Variants of an antibody Fv against phosphocarrier protein HPr

Target, phosphocarrier protein HPr: MYSKEVIVRNKTGIHARPATMFVKMASSFTSDISIEKDGKQANCKSLINILSMGITKDCKIKISADGFDEEKAVSELVKMVEAKFGEA

Starting Fv, numbered sequentially along each chain: VH: EVQLLESGGGLVQPGGSLRLSCAASGFTFDDYNMSWVRQAPGKGLEWVSSIRFKDGTKYYADSVKGRFTISRDNSKNTLYLQMNSLRAEDTAVYYCARGERTGGFHGRGLDVWGQGTTVTVSS VL: QAVLTQPASLSASPGASASLTCTLRSGFSVSDFIIYWYQQKPGSPPQYLLRYYSDSNKQQGSGVPSRFSGSKDASANAGILLISGLQSEDEADYYCMITRRGAKVFGGGTKLTVL

Here is the predicted structure of the unmutated complex.
């Protein structure tokens, strides 16, 4: 299992279009992928689970993956978060 | 009460085969990744193999690839290890261990262990 | 070269503290991994103690006394198991573990003696 912590800095957080982008990318990997905020966890391949997390700007999150492509999965998802999902 | 019980160990000659079983009880077996970990006499812990619940993906230590096969039967709450082409260095106590909960992501590692079954490979 | 390195032995007095290290090989960063800790007494299977990723992301095993705690030393690239208020029953072998690409990777273990 490979993990990284990152802070969400985009205005929308992980809702609406950012949530869809996140889930779509997570689903392209074979590893199991989770996101954690304040002890609450969600499956990154489930849009409903991601939306239920209530992740807003300035939240500290942990992205974890377990499987053959775990490092690439975490790295690409962290890059998406750090790029603010292409918004301000 | 969560329990794991290994069986199938014994004395075998080099080149022989054994099948280990691990009976699980007290938890939803289908939700957990499962592992085999071994310990040679007087030595440390060595991970052998794991199997994921979700898609049945199997992982092996390099030392056992091509010789050992992990499997599970969720209808029987049982984990298996088929060991072929056994070598003297495979002599160890073999533990069954419960791994990460798939979809739950609680990160407990190997949080429940059986008592182990002894495999002795000797000519 | 081993991925995880632990000292083979450590001694400490009852009531003192013991700091057990688990050093990751060059090319691995301890900040990227959850460090799992196990205790094993002679003739018994290992028992899960705790895991540590960060101060905000850690977990104590069920029934494990709070005098067992985890941390990391980034400058040493190491996970740390601290055992405070040492008791005679703490004399055991201690293993660290990480998971990587589906594999479980154990350290060589540390034999803790309580004199």
């Amino acid at each position: 299992m490979y993990s990284k912590e990152v802070i969400v800095r985009n205005k929308t957080g992980i809702h609406a279009r950012p949530a869809t982008m996140f889930v779509k990318m997570a689903s392209s990997f074979t590893s199991d992928i989770s996101i954690e905020k304040d002890g609450k966890q969600a499956n990154c391949k489930s849009l409903i689970n991601i939306l239920s997390m209530g992740i807003t700007k300035d939240c500290k999150i942990k992205i974890s993956a377990d499987g053959f492509d775990e490092e690439k999965a975490v790295s690409e998802l962290v890059k998406m978060v750090e790029a603010k999902f292409g918004e301000a | 009460e969560v329990q794991l019980l290994e069986s199938g160990g014994g004395l075998v000659q080099p080149g022989g085969s054994l099948r280990l079983s691990c009976a699980a009880s007290g938890f939803t077996f289908d939700d957990y990744n499962m592992s085999w970990v071994r310990q040679a006499p007087g030595k440390g812990l060595e991970w052998v193999s794991s199997i994921r619940f979700k898609d049945g993906t199997k992982y092996y230590a390099d030392s056992v690839k091509g010789r050992f096969t992990i499997s599970r039967d969720n209808s029987k709450n049982t984990l298996y290890l088929q060991m072929n082409s056994l070598r003297a260095e495979d002599t160890a106590v073999y533990y069954c261990a419960r791994g990460e909960r798939t979809g739950g992501f609680h990160g407990r590692g190997l949080d429940v262990w059986g008592q182990g079954t002894t495999v002795t490979v000797s000519s | 070269q081993a991925v995880l390195t632990q000292p083979a032995s450590l001694s400490a007095s009852p009531g003192a503290s013991a700091s057990l290290t688990c050093t990751l090989r060059s090319g691995f960063s301890v900040s990227d991994f959850i460090i799992y800790w196990y205790q094993q007494k002679p003739g018994s299977p290992p028992q899960y103690l705790l895991r540590y990723y960060s101060d905000s992301n850690k977990q104590q095993g069920s029934g494990v006394p709070s005098r067992f705690s985890g941390s990391k030393d980034a400058s040493a690239n190491a996970g740390i198991l601290l055992i405070s208020g040492l008791q005679s029953e703490d004399e055991a072998d201690y293993y660290c573990m990480i998971t990587r690409r589906g594999a479980k990777v154990f350290g060589g273990g540390t034999k803790l003696t309580v004199l």

All structures and binding effects described here are computed by a model, and none is measured.

Candidate 1. Light D32N edits a CDR-L1 aspartate that packs against and hydrogen-bonds to target Y2, pairs backbones with S3 and forms a salt bridge with K4. The variant is predicted to be a far better binder than the starting Fv and becomes the parent sequence. Asparagine trades the salt bridge for another hydrogen bond to the target S3 backbone, and some packing is lost elsewhere. Its amide can donate a hydrogen bond where a carboxylate cannot, which probably suits this exposed stretch of strand.

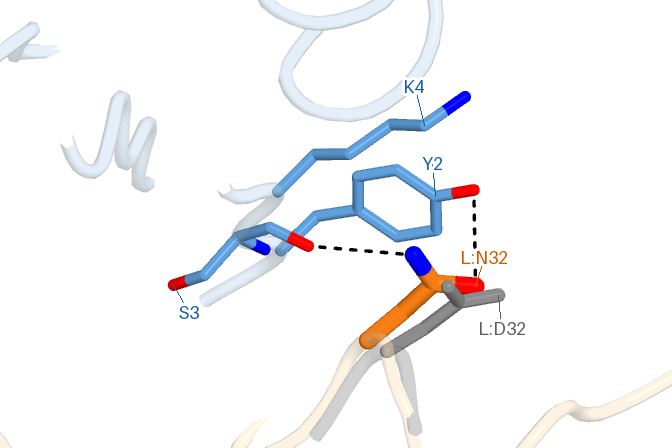
Light D32N, with the old side chain in gray, the new one in orange and target Y2, S3 and K4 in blue. Throughout, dashed lines are the polar contacts of just the one model drawn; the text counts only contacts that most of the models share.

Candidate 2. Heavy K54H replaces a CDR-H2 lysine that forms a salt bridge with target D32. The edit seems inconsequential for predicted binding and is not kept. Histidine hydrogen-bonds to and rests against the same aspartate, which may compensate for the lost charge pair.

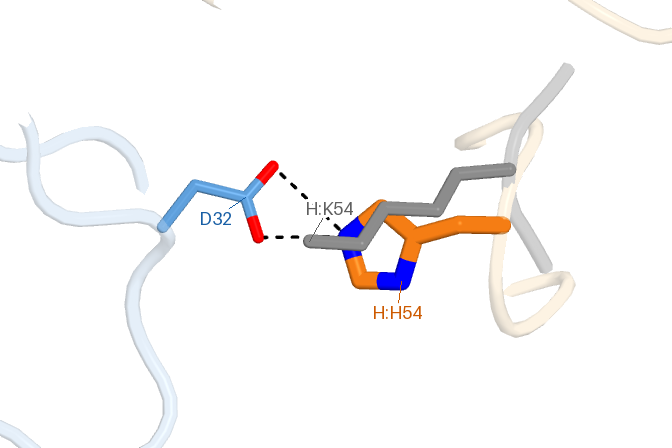
Heavy K54H beside target D32.

Candidate 3. Light Y53R changes a CDR-L2 tyrosine lying against target S3, E5 and K62. The variant and the parent sequence are expected to bind about equally, so the parent stays. In a shifted pose, arginine hydrogen-bonds to target S3 and S64 but sits near the positive K62. Repulsion and lost packing plausibly offset the new bonds.

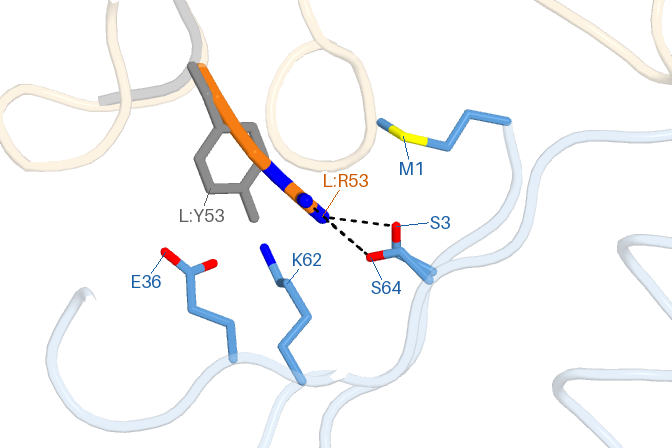
Light Y53R near target S3, K62 and S64, with the old binder laid onto the new pose.

Candidate 4. Light R101N replaces a CDR-L3 arginine that forms a salt bridge with target E71 and meets E70 through packing and a backbone hydrogen bond. The edit seems to hurt modelled binding severely and is dropped. The model cannot place this variant reliably, so its contacts are unknown, although lost charge pairing with the acidic helix is a reasonable explanation.

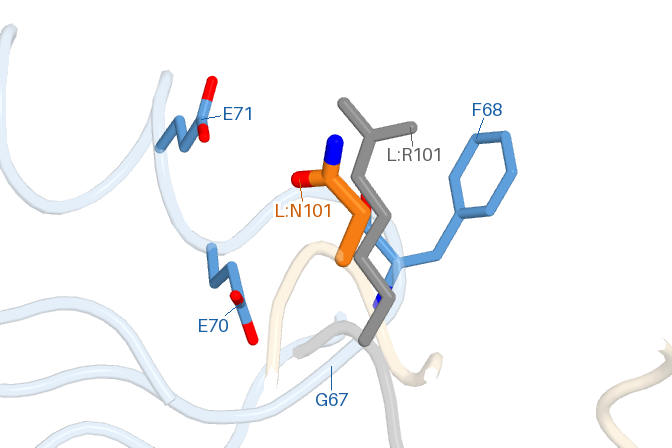
Light R101N with target G67, F68, E70 and E71.

Candidate 5. Light S56N alters a CDR-L2 serine that only grazes target E5. It does essentially nothing to computed binding, and the parent sequence stands. Asparagine finds no lasting partner on the target, suggesting that this position is peripheral in the current pose.

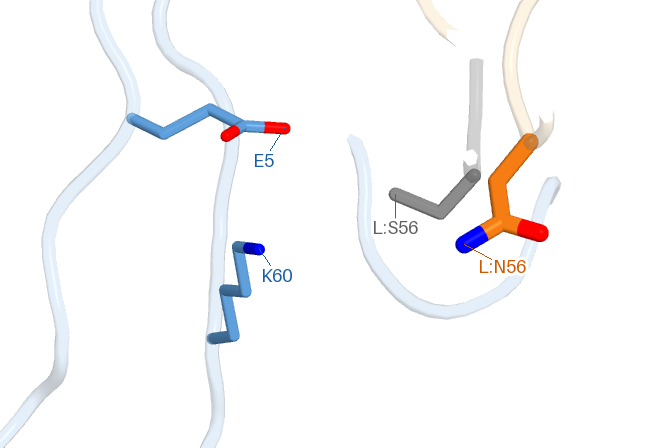
Light S56N with target E5 and K60.

Candidate 6. Heavy F105H edits a CDR-H3 phenylalanine that, in the parent sequence, lies on target Q41, A42 and N43. The variant is predicted to be a worse binder and is set aside. Histidine merely brushes target Q41, so the smaller, more polar ring appears to cover this strand less well.

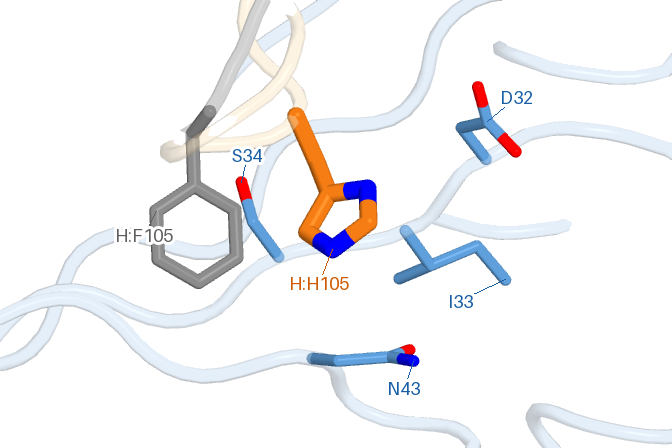
Heavy F105H with target D32, I33, S34 and N43, the old binder superposed on the new pose.

Candidate 7. Light F33I replaces a CDR-L1 phenylalanine packed against target Y2. Placed in the parent sequence, it seems strongly unfavorable to predicted binding and is not retained. Isoleucine loses that contact and makes only a glancing one with target M1. A branched aliphatic side chain probably lacks the reach and flat face needed to meet the tyrosine.

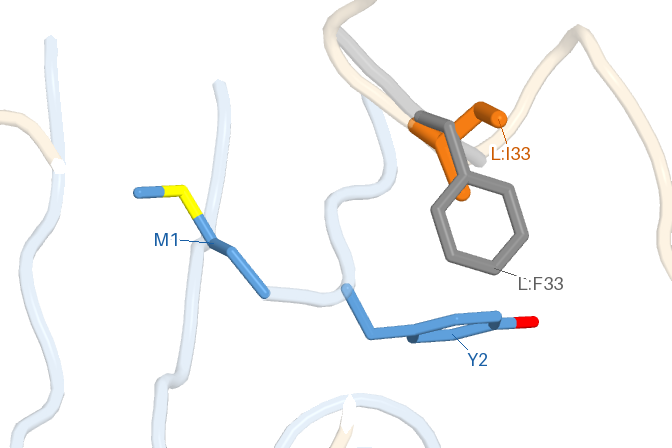
Light F33I beside target M1 and Y2.

Candidate 8. Light F33Y adds a hydroxyl to the same ring that rests on target Y2. The variant is expected to bind tighter than the parent sequence and takes its place. Tyrosine preserves the packing, consistent with a preference for an aromatic ring here, but the contacts do not explain its advantage over phenylalanine.

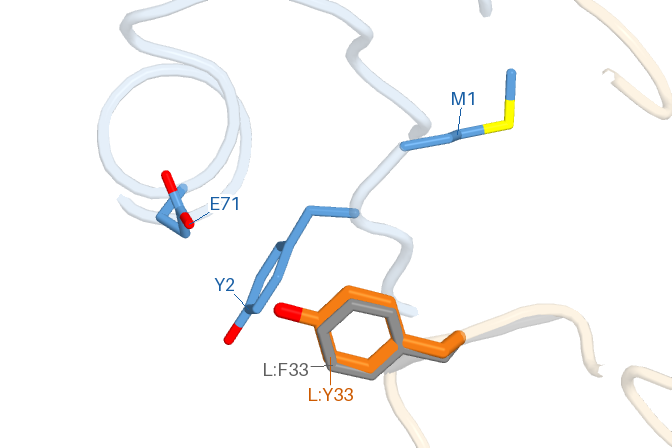
Light F33Y with target M1, Y2 and E71.

Candidate 9. Light R101N is applied to the new parent sequence, where the arginine lies against target G67, F68 and E70, hydrogen-bonds to E70 through its backbone and pairs with the charge of E71. The edit seems to hurt computed binding greatly and is discarded. Only the backbone bond survives, which suggests that the long, charged side chain supplies most of this position's value.

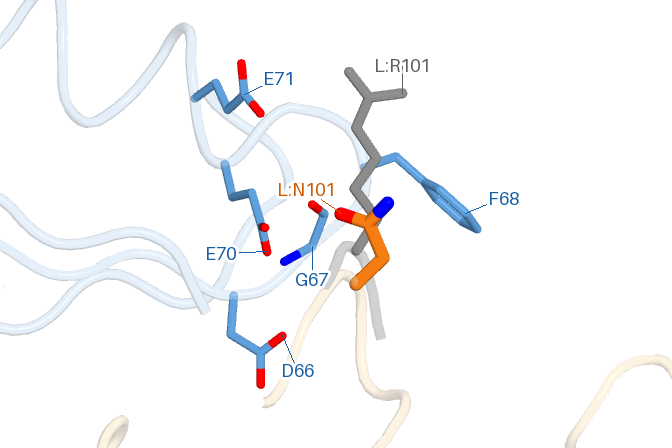
Light R101N with target D66, G67, F68, E70 and E71.

Candidate 10. Heavy H106T changes a CDR-H3 histidine resting on target Q41. Its effect on predicted binding is negligible, and the parent sequence is unchanged. Threonine scarcely reaches target Q41, so the histidine's packing probably contributes little.

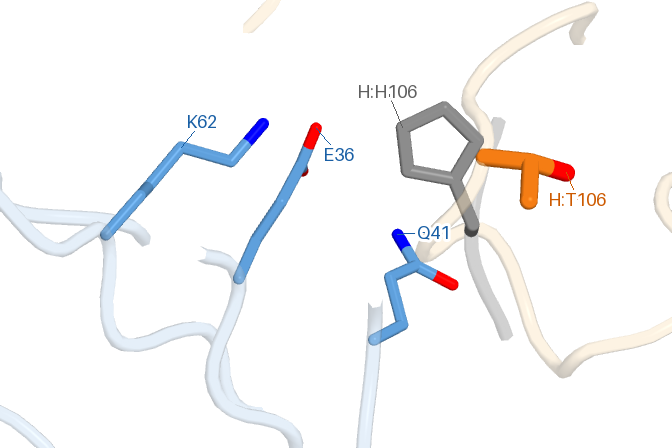
Heavy H106T with target E36, Q41 and K62.

Candidate 11. Light N32D restores the starting residue in place of an asparagine that packs against target Y2 and hydrogen-bonds to both Y2 and the S3 backbone. The variant is modelled as a far worse binder than the parent sequence, so asparagine stays. The salt bridge with target K4 returns at the cost of the extra bond to S3. This mirrors candidate 1 and supports the inference that a neutral donor is worth more here than a charge pair.

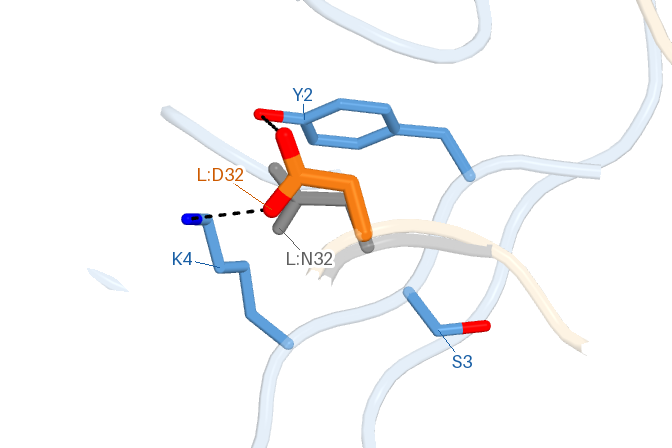
Light N32D beside target Y2, S3 and K4.

Candidate 12. Heavy G104I replaces a CDR-H3 glycine that has no persistent contact with the target. The edit seems favorable to predicted binding and joins the parent sequence. Isoleucine packs across target S34, Q41, A42 and N43. The pose shifts, bringing heavy F105 onto target S64 and A65, while heavy R52 loses its salt bridge with target D32 and light N32 leaves target Y2. Broader coverage of the target's strands likely outweighs these losses.

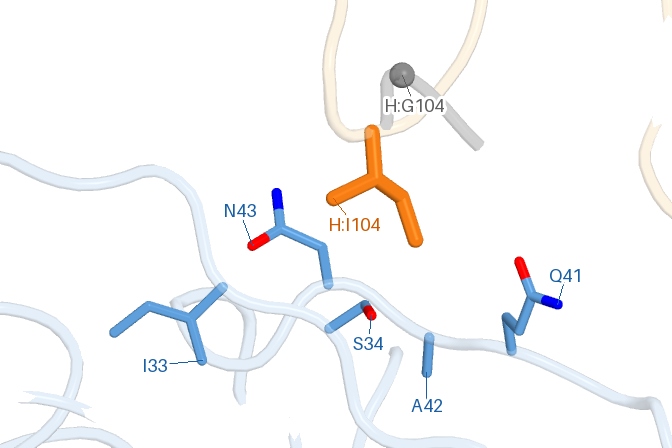
Heavy G104I with target I33, S34, Q41, A42 and N43.

Candidate 13. Heavy F105N removes a ring that now contacts target M1, D32, I33, S34, S64, A65 and D66. The variant is expected to bind more weakly than the parent sequence and is not kept. The pose moves, asparagine makes only a backbone hydrogen bond to target Q41, and heavy I104 loses its packing against target S34 and Q41. The ring may therefore help seat its neighbor as well as cover the surface.

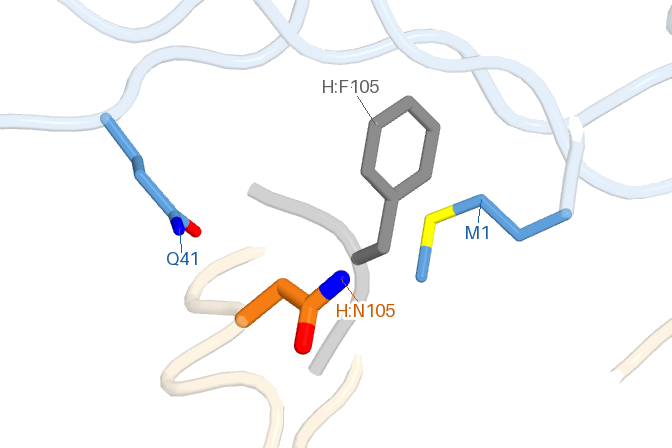
Heavy F105N with target M1 and Q41, the old binder overlaid on the new pose.

Candidate 14. Heavy F105V puts valine in place of the same phenylalanine, which spans target M1, D32 to S34 and S64 to D66. It reduces computed binding, and the parent sequence stands. In a shifted pose, valine packs against only target S34 and D66. Together with the histidine and asparagine variants, this suggests that the site needs a side chain that is both large and nonpolar.

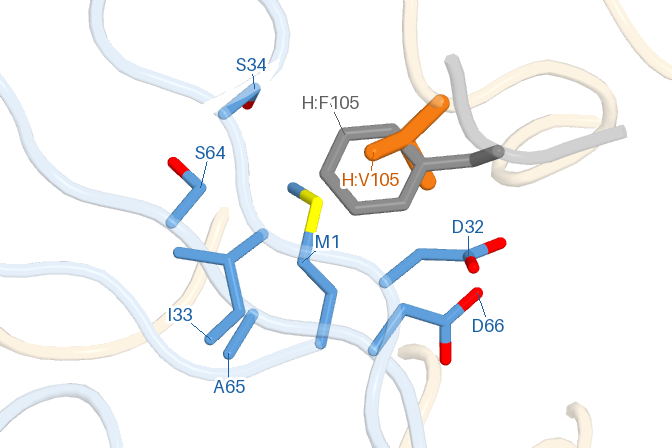
Heavy F105V with target M1, D32 to S34 and S64 to D66.

Candidate 15. Light R101N is made in the parent sequence carrying heavy I104, where the arginine retains its salt bridge with target E71 and its packing and backbone bond with E70. The variant is predicted to be a far worse binder and is dropped. Asparagine keeps only the backbone bond, and contacts regained by heavy R52 and light N32 apparently cannot make up for the arginine.

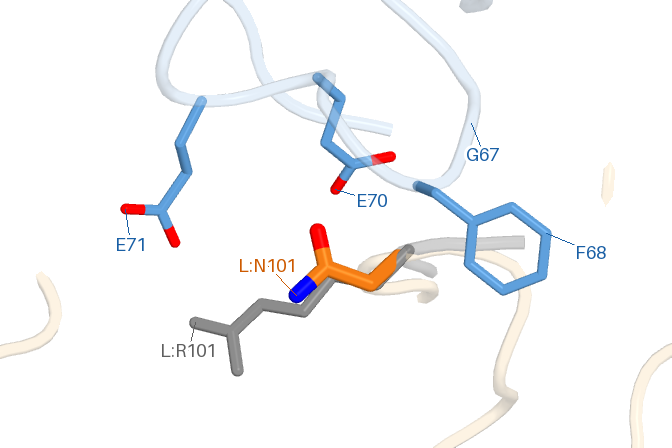
Light R101N near target G67, F68, E70 and E71.

The best design overall carries light D32N/F33Y and heavy G104I, and is predicted to bind far better than the starting Fv.

Final Fv: VH: EVQLLESGGGLVQPGGSLRLSCAASGFTFDDYNMSWVRQAPGKGLEWVSSIRFKDGTKYYADSVKGRFTISRDNSKNTLYLQMNSLRAEDTAVYYCARGERTGIFHGRGLDVWGQGTTVTVSS VL: QAVLTQPASLSASPGASASLTCTLRSGFSVSNYIIYWYQQKPGSPPQYLLRYYSDSNKQQGSGVPSRFSGSKDASANAGILLISGLQSEDEADYYCMITRRGAKVFGGGTKLTVL

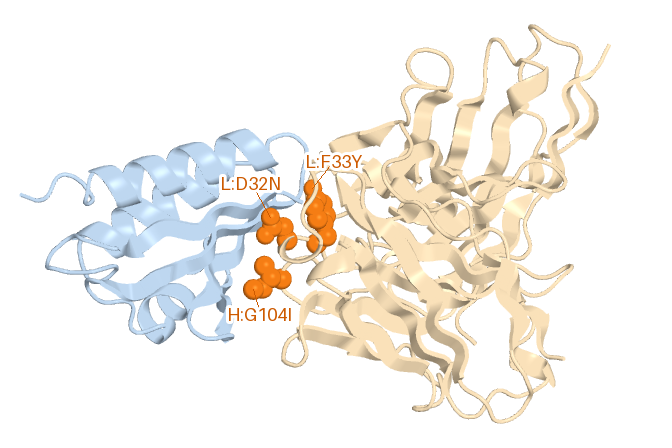
The whole final complex, with the target in pale blue, the binder in pale orange and side chains that differ from the start as orange spheres.

Against this target, the predictions favor attachment in three regions. At the acidic helix, they favor arginine at light 101, packed against target E70 and paired with E71. Near the target's N terminus, they favor a neutral amide at light 32 and an aromatic ring, preferably tyrosine, at light 33. In the final pose the amide contacts target S3 and K62, while the tyrosine packs against target M1 and hydrogen-bonds to its backbone. Over the strands, they favor bulky nonpolar side chains, with isoleucine at heavy 104 and phenylalanine at heavy 105.

The edits tried at heavy 54 and 106 and at light 53 and 56 make little computed difference. The choices to avoid are aspartate at light 32, isoleucine at light 33 and asparagine at light 101, each at a large predicted cost to binding, followed by smaller or more polar residues at heavy 105.